Designing a minibinder against dynein light chain Tctex-type 1

The starting design was a 63-residue minibinder, modelled against dynein light chain Tctex-type 1 from Eucestoda, the tapeworms. It laid its first helix across a sheet of the target and ran its third strand along that sheet's edge. All the structures and binding outcomes here were computed, and none was measured in a laboratory.

The target sequence: MDEGEGQEQAAAFSSIEAAAVLKDTVALCLGKHEFCPCKIEQWTSGIIDQCLIQLAKLNRPFKYIVTCVIMQKNGTSLHTASSCYWDTNTDGSCTVKWENKTMYCIVTCFGLSI

The starting binder: QKYEVEMSLDEAFKLLDELVEELIREIKEEKRRGRPRRRRREVELRVRDKGSGQWIIIPMAVL

The predicted pose of the binder on its target:
């Protein structure tokens, strides 16, 4: 009896793998920092670059789009990413929400099967 | 590609979704034509949030 159904996971986007990459990257880059407007461009660029590097190391046949936003906590509640929806049969996405005392960080990865 | 807009955060994230969908469409068209670009592409959305008055920078990149 052939078990052909169980071997075809290679083409699917894995949100679990991607989430681990995103979560680890944000924690490493923002760790103990507090919000600083002069650093936002440096931090978001660094997070995106490292995410792309680490996602590529998964060796999946995917092209990845990474977005990153950092927002200051200023008395406004974050009702984040609640409407960010994108889905296809072969592509996928993954969002990580991170925060500390002074800021929020939202990182999203879109995986495109190539 | 850089965009500067003033809108609510909800509107900004919806615009981000639209920009991502456009980028996805471009990538898939390049693959269909057999000439995928190998270099990094970047898009940046700069939003003045109406609710807080804060500038929010939302960069994205694909490699």
């Amino acid at each position: 009896m052939d078990e052909g159904e169980g071997q075809e996971q290679a083409a699917a986007f894995s949100s679990i793998e991607a989430a681990a990459v995103l979560k680890d990257t944000v924690a490493l880059c923002l760790g103990k920092h507090e919000f600083c407007p002069c650093k936002i461009e440096q931090w978001t660029s660094g997070i995106i670059d490292q995410c792309l590097i680490q996602l590529a190391k998964l060796n999946r046949p995917f092209k990845y789009i990474v977005t990153c936003v950092i927002m200051q906590k200023n008395g406004t509640s974050l009702h984040t990413a609640s409407s960010c929806y994108w889905d296809t049969n072969t592509d996928g996405s993954c969002t990580v929400k991170w925060e500390n005392k002074t800021m929020y960080c939202i990182v999203t990865c879109f995986g495109l099967s190539i | 590609q850089k965009y500067e807009v003033e809108m609510s955060l909800d509107e900004a994230f919806k615009l981000l979704d639209e920009l991502v969908e456009e980028l996805i469409r471009e990538i898939k068209e390049e693959k269909r034509r057999g000439r995928p670009r190998r270099r990094r592409r970047e898009v940046e959305l700069r939003v003045r949030d109406k609710g807080s008055g804060q500038w929010i920078i939302i960069p994205m990149a694909v490699l």

From the binder's helix, Leu9, Phe13, Val20, Leu23, Ile24 and Ile27 covered a hydrophobic surface that included the target's Met71, Val69, Phe110, Ile65 and Leu112. On the binder's strand, Pro59 and Ala61 made backbone hydrogen bonds with the target's Cys68 and Val66. Around this core, the binder's Lys28, Arg40 and Arg46 formed salt bridges with the target's Asp91, Asp49 and Glu41, respectively. Each variant changed the best binder so far, the working design, and was compared with it.

The first variant had glutamate in place of Asp10 and isoleucine in place of Met60, and according to the structural model it increased binding. In the helix, Asp10 had grazed the target's His79, whereas glutamate found no stable partner. On the strand, isoleucine lay against the target's Thr67, as methionine had. The contacts offered little explanation, though a beta-branched residue like isoleucine generally suits a strand. Both changes entered the working design.

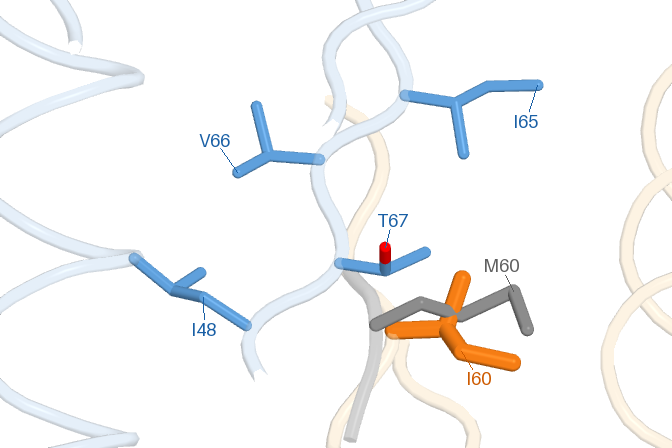
Isoleucine in place of Met60 near the target's Ile65, Val66 and Thr67, with the old side chain gray, the new one orange and the target's residues blue. Each close-up shows one of several predicted models, with close polar atoms joined by dashes; the description keeps to bonds found in a majority of the models.

Glycine in place of Glu21, with alanine in place of Ile57, gave what was likely a far poorer binder. The helix lost the contact of Glu21 with the target's Trp86, and the strand lost that of Ile57 with the target's Glu41. Both changes stripped away surface, and glycine also tends to destabilize helices, so either could have been responsible.

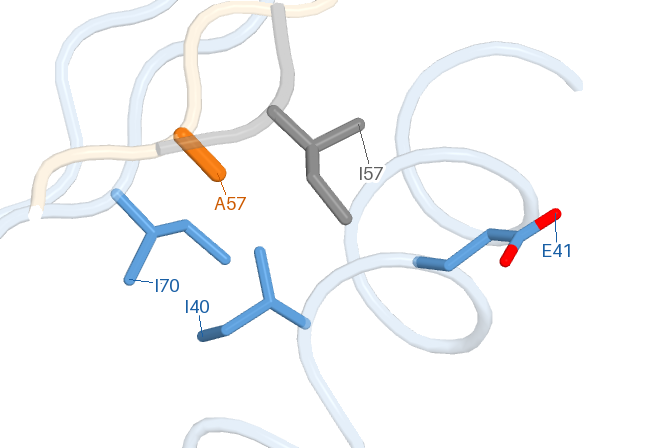
Alanine in place of Ile57, with the target's Ile40, Glu41 and Ile70.

With glycine in place of Ala61, predicted binding worsened. The backbone bond to the target's Val66 survived, but the binder's Arg40 lost its salt bridge to the target's Asp49. Alanine's methyl group may have helped hold the strand in shape, which the more flexible glycine would do less well.

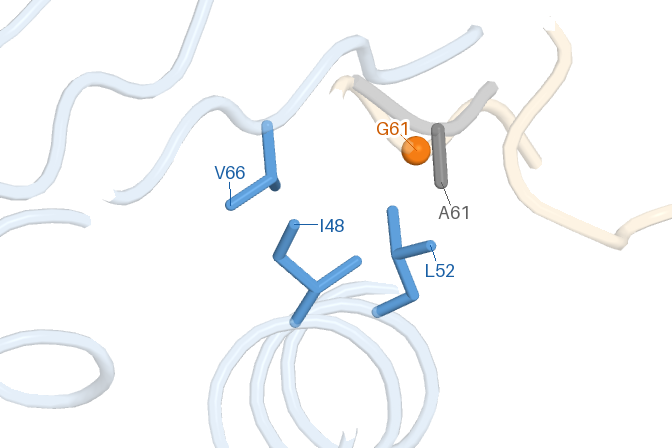
Glycine in place of Ala61, with the target's Ile48, Leu52 and Val66.

Lysine in place of Val62 and isoleucine in place of Leu63 sharply reduced the computed affinity. Valine had rested on the target's Lys63 and Ile65, but lysine reached its Ser45, Ile48 and Asp49 instead. The terminal isoleucine touched the target's Lys63, giving up leucine's contact with the target's Leu52 and backbone bond to its Tyr64. The binder's Pro59 lost its backbone bond too. The strand seemed to have slipped, and a new salt bridge to the target's Asp49 did not compensate.

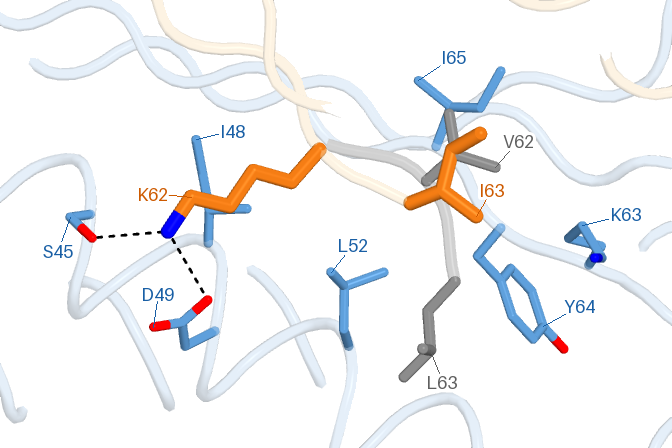
Lysine in place of Val62 and isoleucine in place of Leu63, with the target's Ser45, Ile48, Asp49, Leu52, Lys63, Tyr64 and Ile65.

Phenylalanine in place of Leu16, together with alanine in place of Pro59, greatly decreased binding in the model. The ring reached the target's Thr67 and Val69, where leucine had only brushed Thr67. Alanine kept the backbone bond to the target's Cys68 but lost proline's hold on Thr44 and Ile48 in the target's helix. The binder's helix also lost contact with the target's Trp86, perhaps displaced by the bulkier ring.

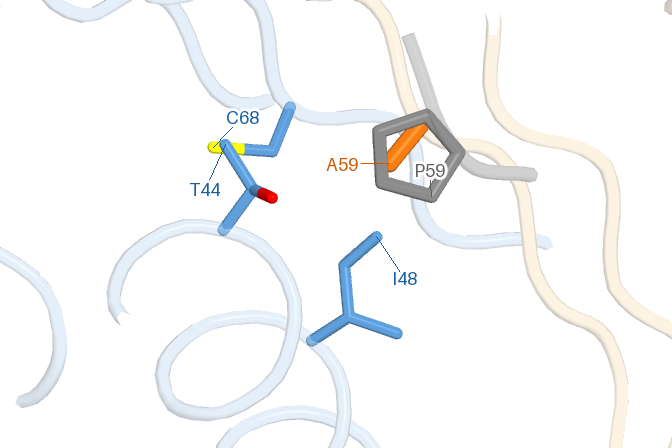
Alanine in place of Pro59, with the target's Thr44, Ile48 and Cys68.

A variant with aspartate in place of Ile57 and glutamine in place of Ala61 was likely a much poorer binder. Aspartate put a negative charge beside the target's Glu41, and the binder's Arg46 lost its salt bridge there. Glutamine kept the backbone bond and reached the target's Ile48. Charge repulsion was a plausible cause, though the two changes were not separated.

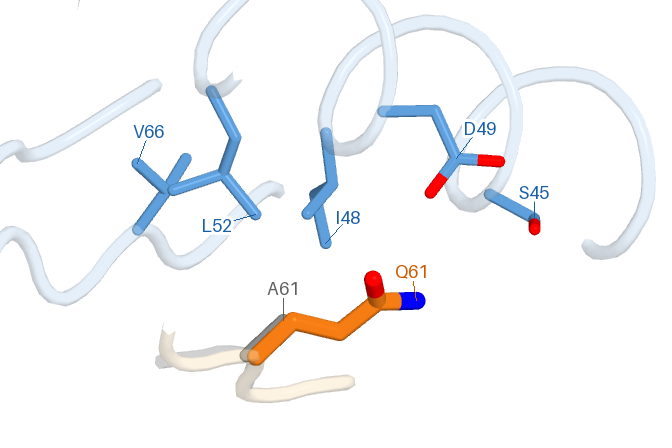
Glutamine in place of Ala61, with the target's Ser45, Ile48, Asp49, Leu52 and Val66.

With aspartate back in place of Glu10, predicted binding held about level. Neither residue kept a lasting contact with the target, which suggested that the earlier gain had come from Ile60. The working design retained its glutamate.

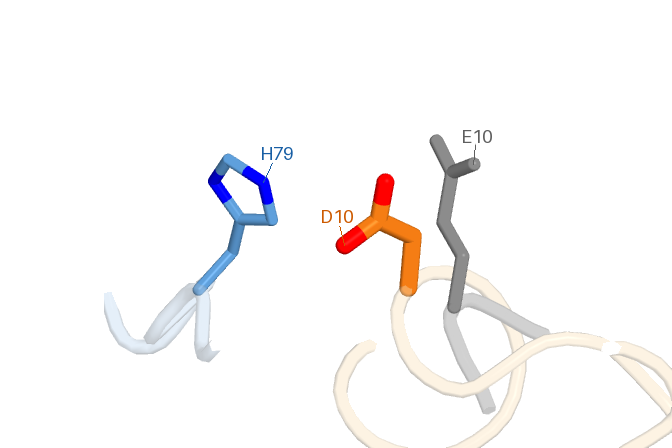
Aspartate in place of Glu10, with the target's His79.

Threonine in place of Asp17 and glutamate in place of Ala61 reduced the modelled affinity severely. Threonine lost aspartate's faint contacts with the target's Ala81 through Cys84. Glutamate reached the target's Ile48 but brought its charge close to the target's Asp49, while the binder's Ile24 came away from the target's Ile65 and Trp86. An acid facing an acid may again have contributed.

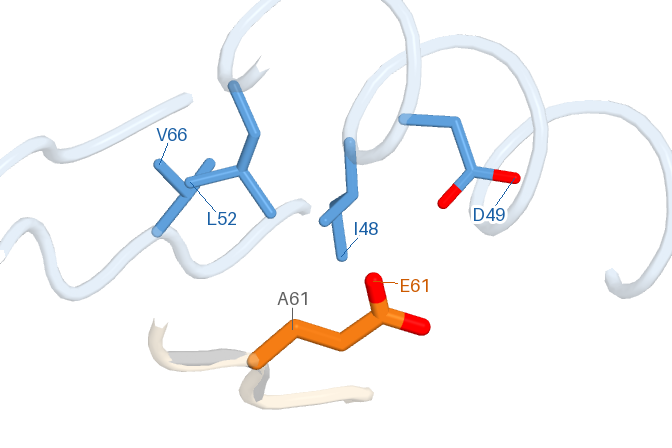
Glutamate in place of Ala61, with the target's Ile48, Asp49, Leu52 and Val66.

According to the model, histidine in place of Ile57 and tryptophan in place of Ala61 decreased binding. Histidine still met the target's Glu41, and tryptophan spread over its Ser45, Ile48, Asp49 and Leu52. Yet the binder's Pro59 lost its backbone bond to the target's Cys68. The large ring may have gained surface at the expense of strand pairing.

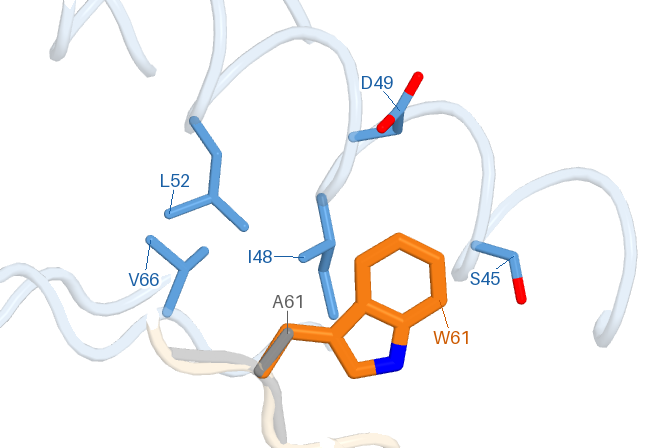
Tryptophan in place of Ala61, with the target's Ser45, Ile48, Asp49, Leu52 and Val66.

Alanine in place of Pro59, now on its own, likely made a poorer binder. Again the backbone bond stayed while the contacts with the target's Thr44 and Ile48 disappeared, so alanine was probably too short for this site. The drop was smaller than when Phe16 came with it, suggesting that the phenylalanine had carried a cost of its own.

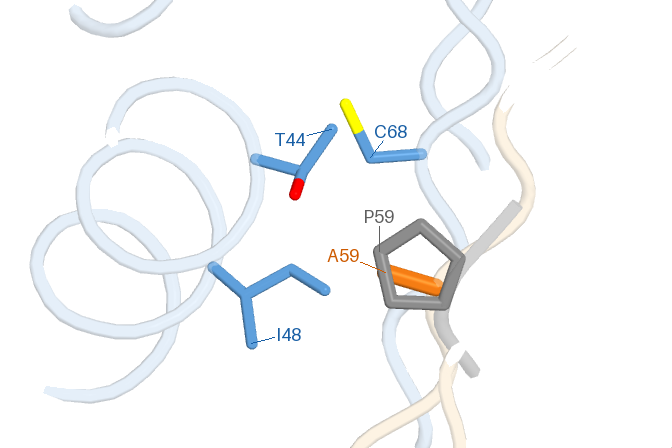
Alanine alone in place of Pro59, with the target's Thr44, Ile48 and Cys68.

With glutamine in place of Leu63, predicted binding improved. Like leucine, it touched the target's Leu52 and made a backbone bond with its Tyr64. Farther away, the binder's Phe13 gained contacts with the target's Tyr85 and Trp86, while Glu21 and Ile24 of the binder left Trp86. The local contacts did not explain the gain, though a polar side chain may suit a chain end. Gln63 joined the working design.

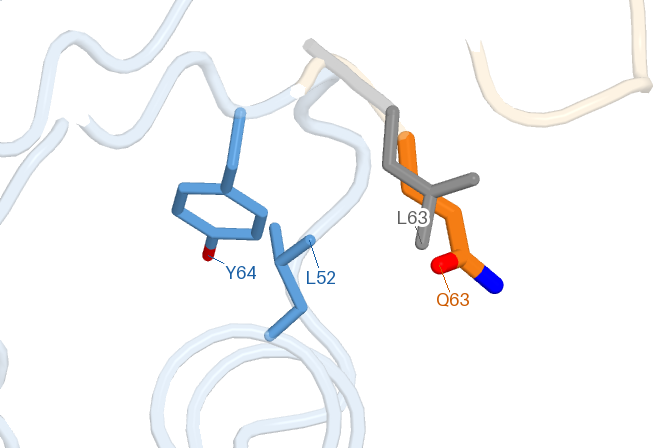
Glutamine in place of Leu63, with the target's Leu52 and Tyr64.

Tyrosine in place of Arg41, with leucine back in place of Gln63, greatly reduced the computed affinity. Arginine, on the binder's second strand, had sat near the like-charged Lys63 of the target, and tyrosine made no lasting contact. Leucine kept glutamine's contacts, but the binder's Arg37 lost a backbone hydrogen bond to the target's Lys63. Undoing the previous gain probably explained part of the loss.

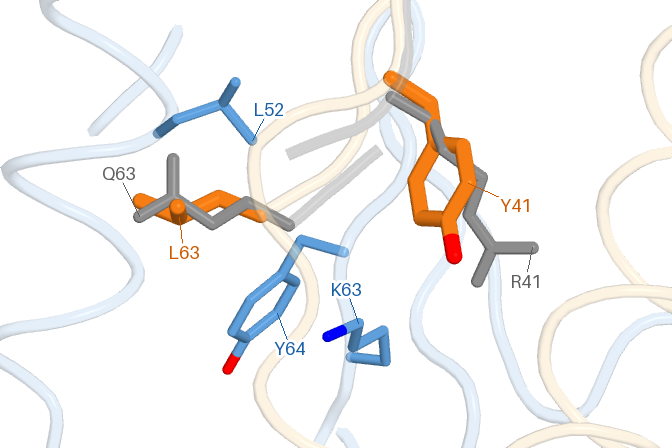
Leucine in place of Gln63 and tyrosine in place of Arg41, with the target's Leu52, Lys63 and Tyr64.

Leucines in place of both Pro36 and Pro59 increased binding in the model. In the loop, Leu36 reached the target's Ile114, where proline had held no contact. On the strand, Leu59 kept the backbone bond to the target's Cys68 and the contacts with its Thr44 and Ile48, and added its Ser45. Leucine also has the backbone NH that proline lacks, which generally helps in a strand. Either change could have supplied the gain, and both were carried forward.

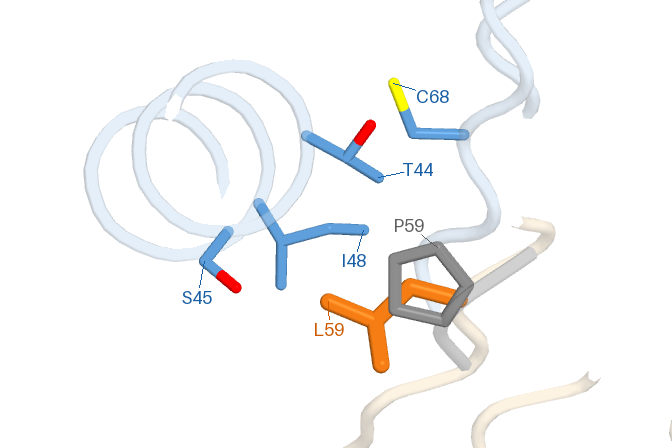
Leucine in place of Pro59, with the target's Thr44, Ser45, Ile48 and Cys68.

Valine in place of Leu9, with tyrosine in place of Val62, was likely a far poorer binder. Val9 still touched the target's Met71. Tyr62 kept the target's Lys63 and Ile65 but lost its Tyr64, and the binder's Leu23 and Ile24 both left the target's Ile65. The ring may have crowded the place where the binder's helix and strand met the target together.

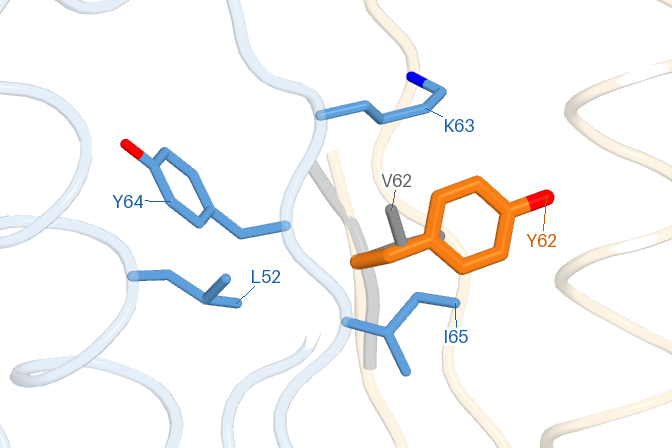
Tyrosine in place of Val62, with the target's Leu52, Lys63, Tyr64 and Ile65.

With aspartate in place of Arg41 and lysine in place of Arg46, predicted binding worsened. Neither new residue on the second strand held a contact. Aspartate found no partner in the target's Lys63, and lysine did not reproduce the salt bridge from Arg46 to the target's Glu41. Arginine's longer reach may have mattered for that bridge.

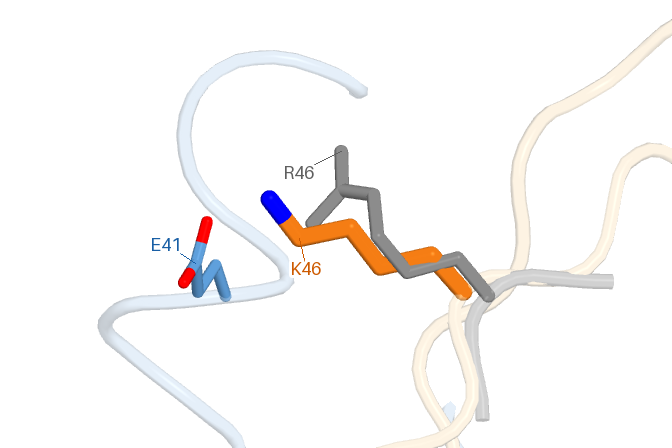
Lysine in place of Arg46, with the target's Glu41.

Alanine in place of Ser52 markedly reduced the modelled affinity. This loop serine had only skimmed the target's Asn74, and that lost contact hardly explained so large a fall. The binder's Gln54 and Ile57 also lost contacts with the target's Gln72 and Glu41, so the hydroxyl may have helped shape the turn into the third strand.

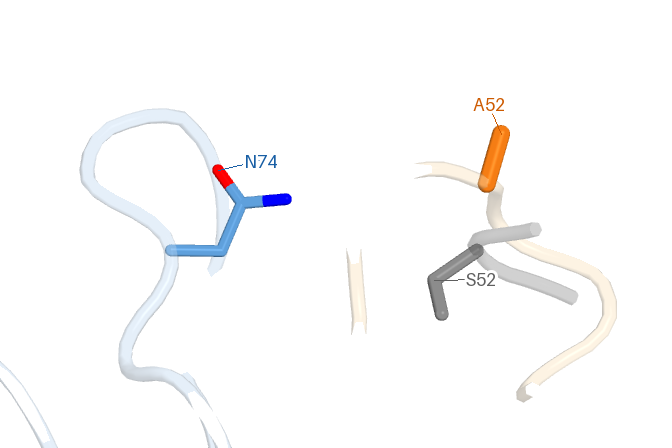
Alanine in place of Ser52, with the target's Asn74.

According to the model, leucine in place of Arg40 greatly decreased binding. The loop's salt bridge to the target's Asp49 gave way to a glancing contact with its Leu52. New backbone bonds along the strand did not make up for it, suggesting that the charge pair was valuable.

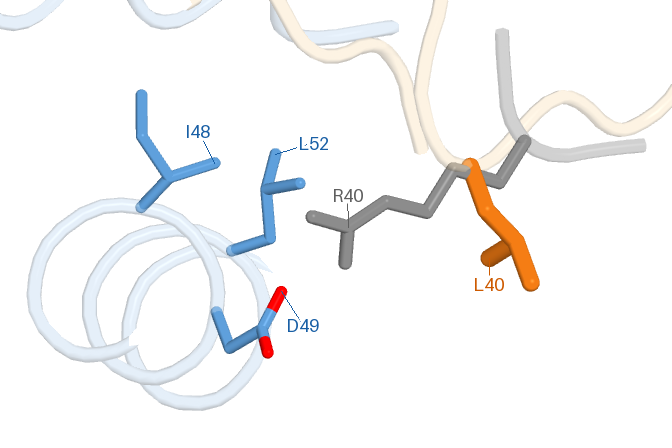
Leucine in place of Arg40, with the target's Ile48, Asp49 and Leu52.

Lysine in place of Ile60 likely gave a much poorer binder. It still lay against the target's Thr67, but the binder's Ile24 lost the target's Ile65. Methionine, isoleucine and lysine had all reached that threonine, so the difference probably lay in their chemistry: a charge is costly in hydrophobic surroundings, and lysine favors a strand less than isoleucine does.

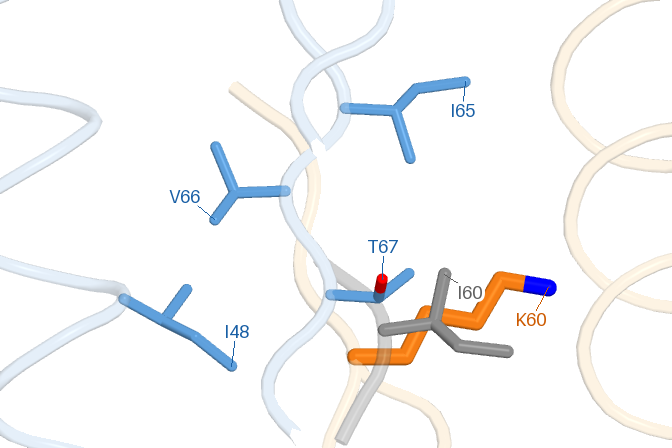
Lysine in place of Ile60, with the target's Ile48, Ile65, Val66 and Thr67.

With tyrosine in place of Glu44 and phenylalanine in place of Val62, predicted binding worsened sharply. Tyrosine replaced a like-charge encounter with a close contact against the target's Glu41, but the binder's Arg46 and Ile57 both lost that residue. Phenylalanine only grazed the target's Leu52, Lys63 and Tyr64, and gave up valine's contact with its Ile65. Either ring might have been too bulky.

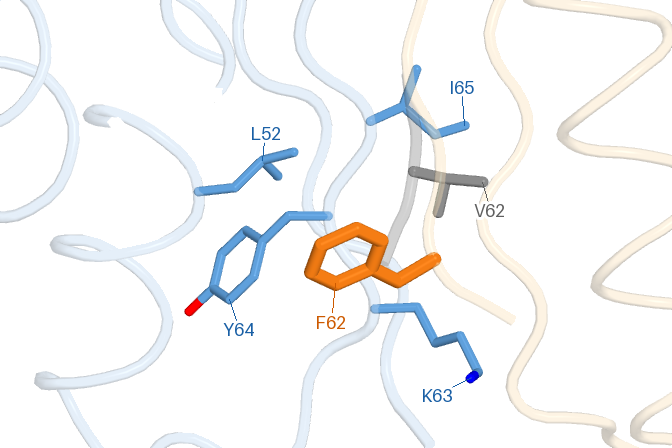
Phenylalanine in place of Val62, with the target's Leu52, Lys63, Tyr64 and Ile65.

The best design overall therefore carried Glu10, Leu36, Leu59, Ile60 and Gln63. It was predicted to bind far better than the starting design, with a confidently modelled interface.

Its sequence: QKYEVEMSLEEAFKLLDELVEELIREIKEEKRRGRLRRRRREVELRVRDKGSGQWIIILIAVQ

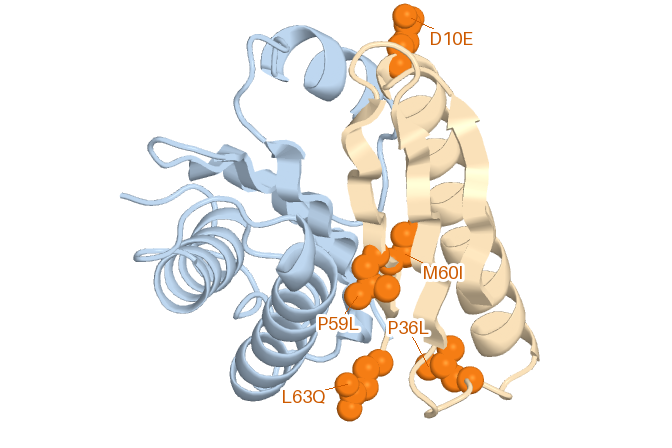
The final complex, with the target pale blue, the binder pale orange and the side chains that differ from the start as orange spheres.

What the predictions favored for this target was a strand paired with its Val66 and Cys68, beside a hydrophobic helix face covering its Ile65, Val69, Met71, Phe110 and Leu112. On the binder's strand, position 59 wanted enough nonpolar side chain to reach the target's Thr44 and Ile48, and position 60 preferred isoleucine. Alanine at 61 and valine at 62 were never bettered, although their larger replacements always came with other changes. Glutamine suited the chain end, and the loops were best left with Leu36, which arrived alongside Leu59, and with Ser52.

At the rim, the predictions favored the binder's Arg40 facing the target's Asp49 and, less certainly, Arg46 facing its Glu41. They argued against new acids beside those target residues, lysine at binder position 60, glycine at 61, and bulky side chains that added contacts while disturbing the strand pairing or the seating of the helix.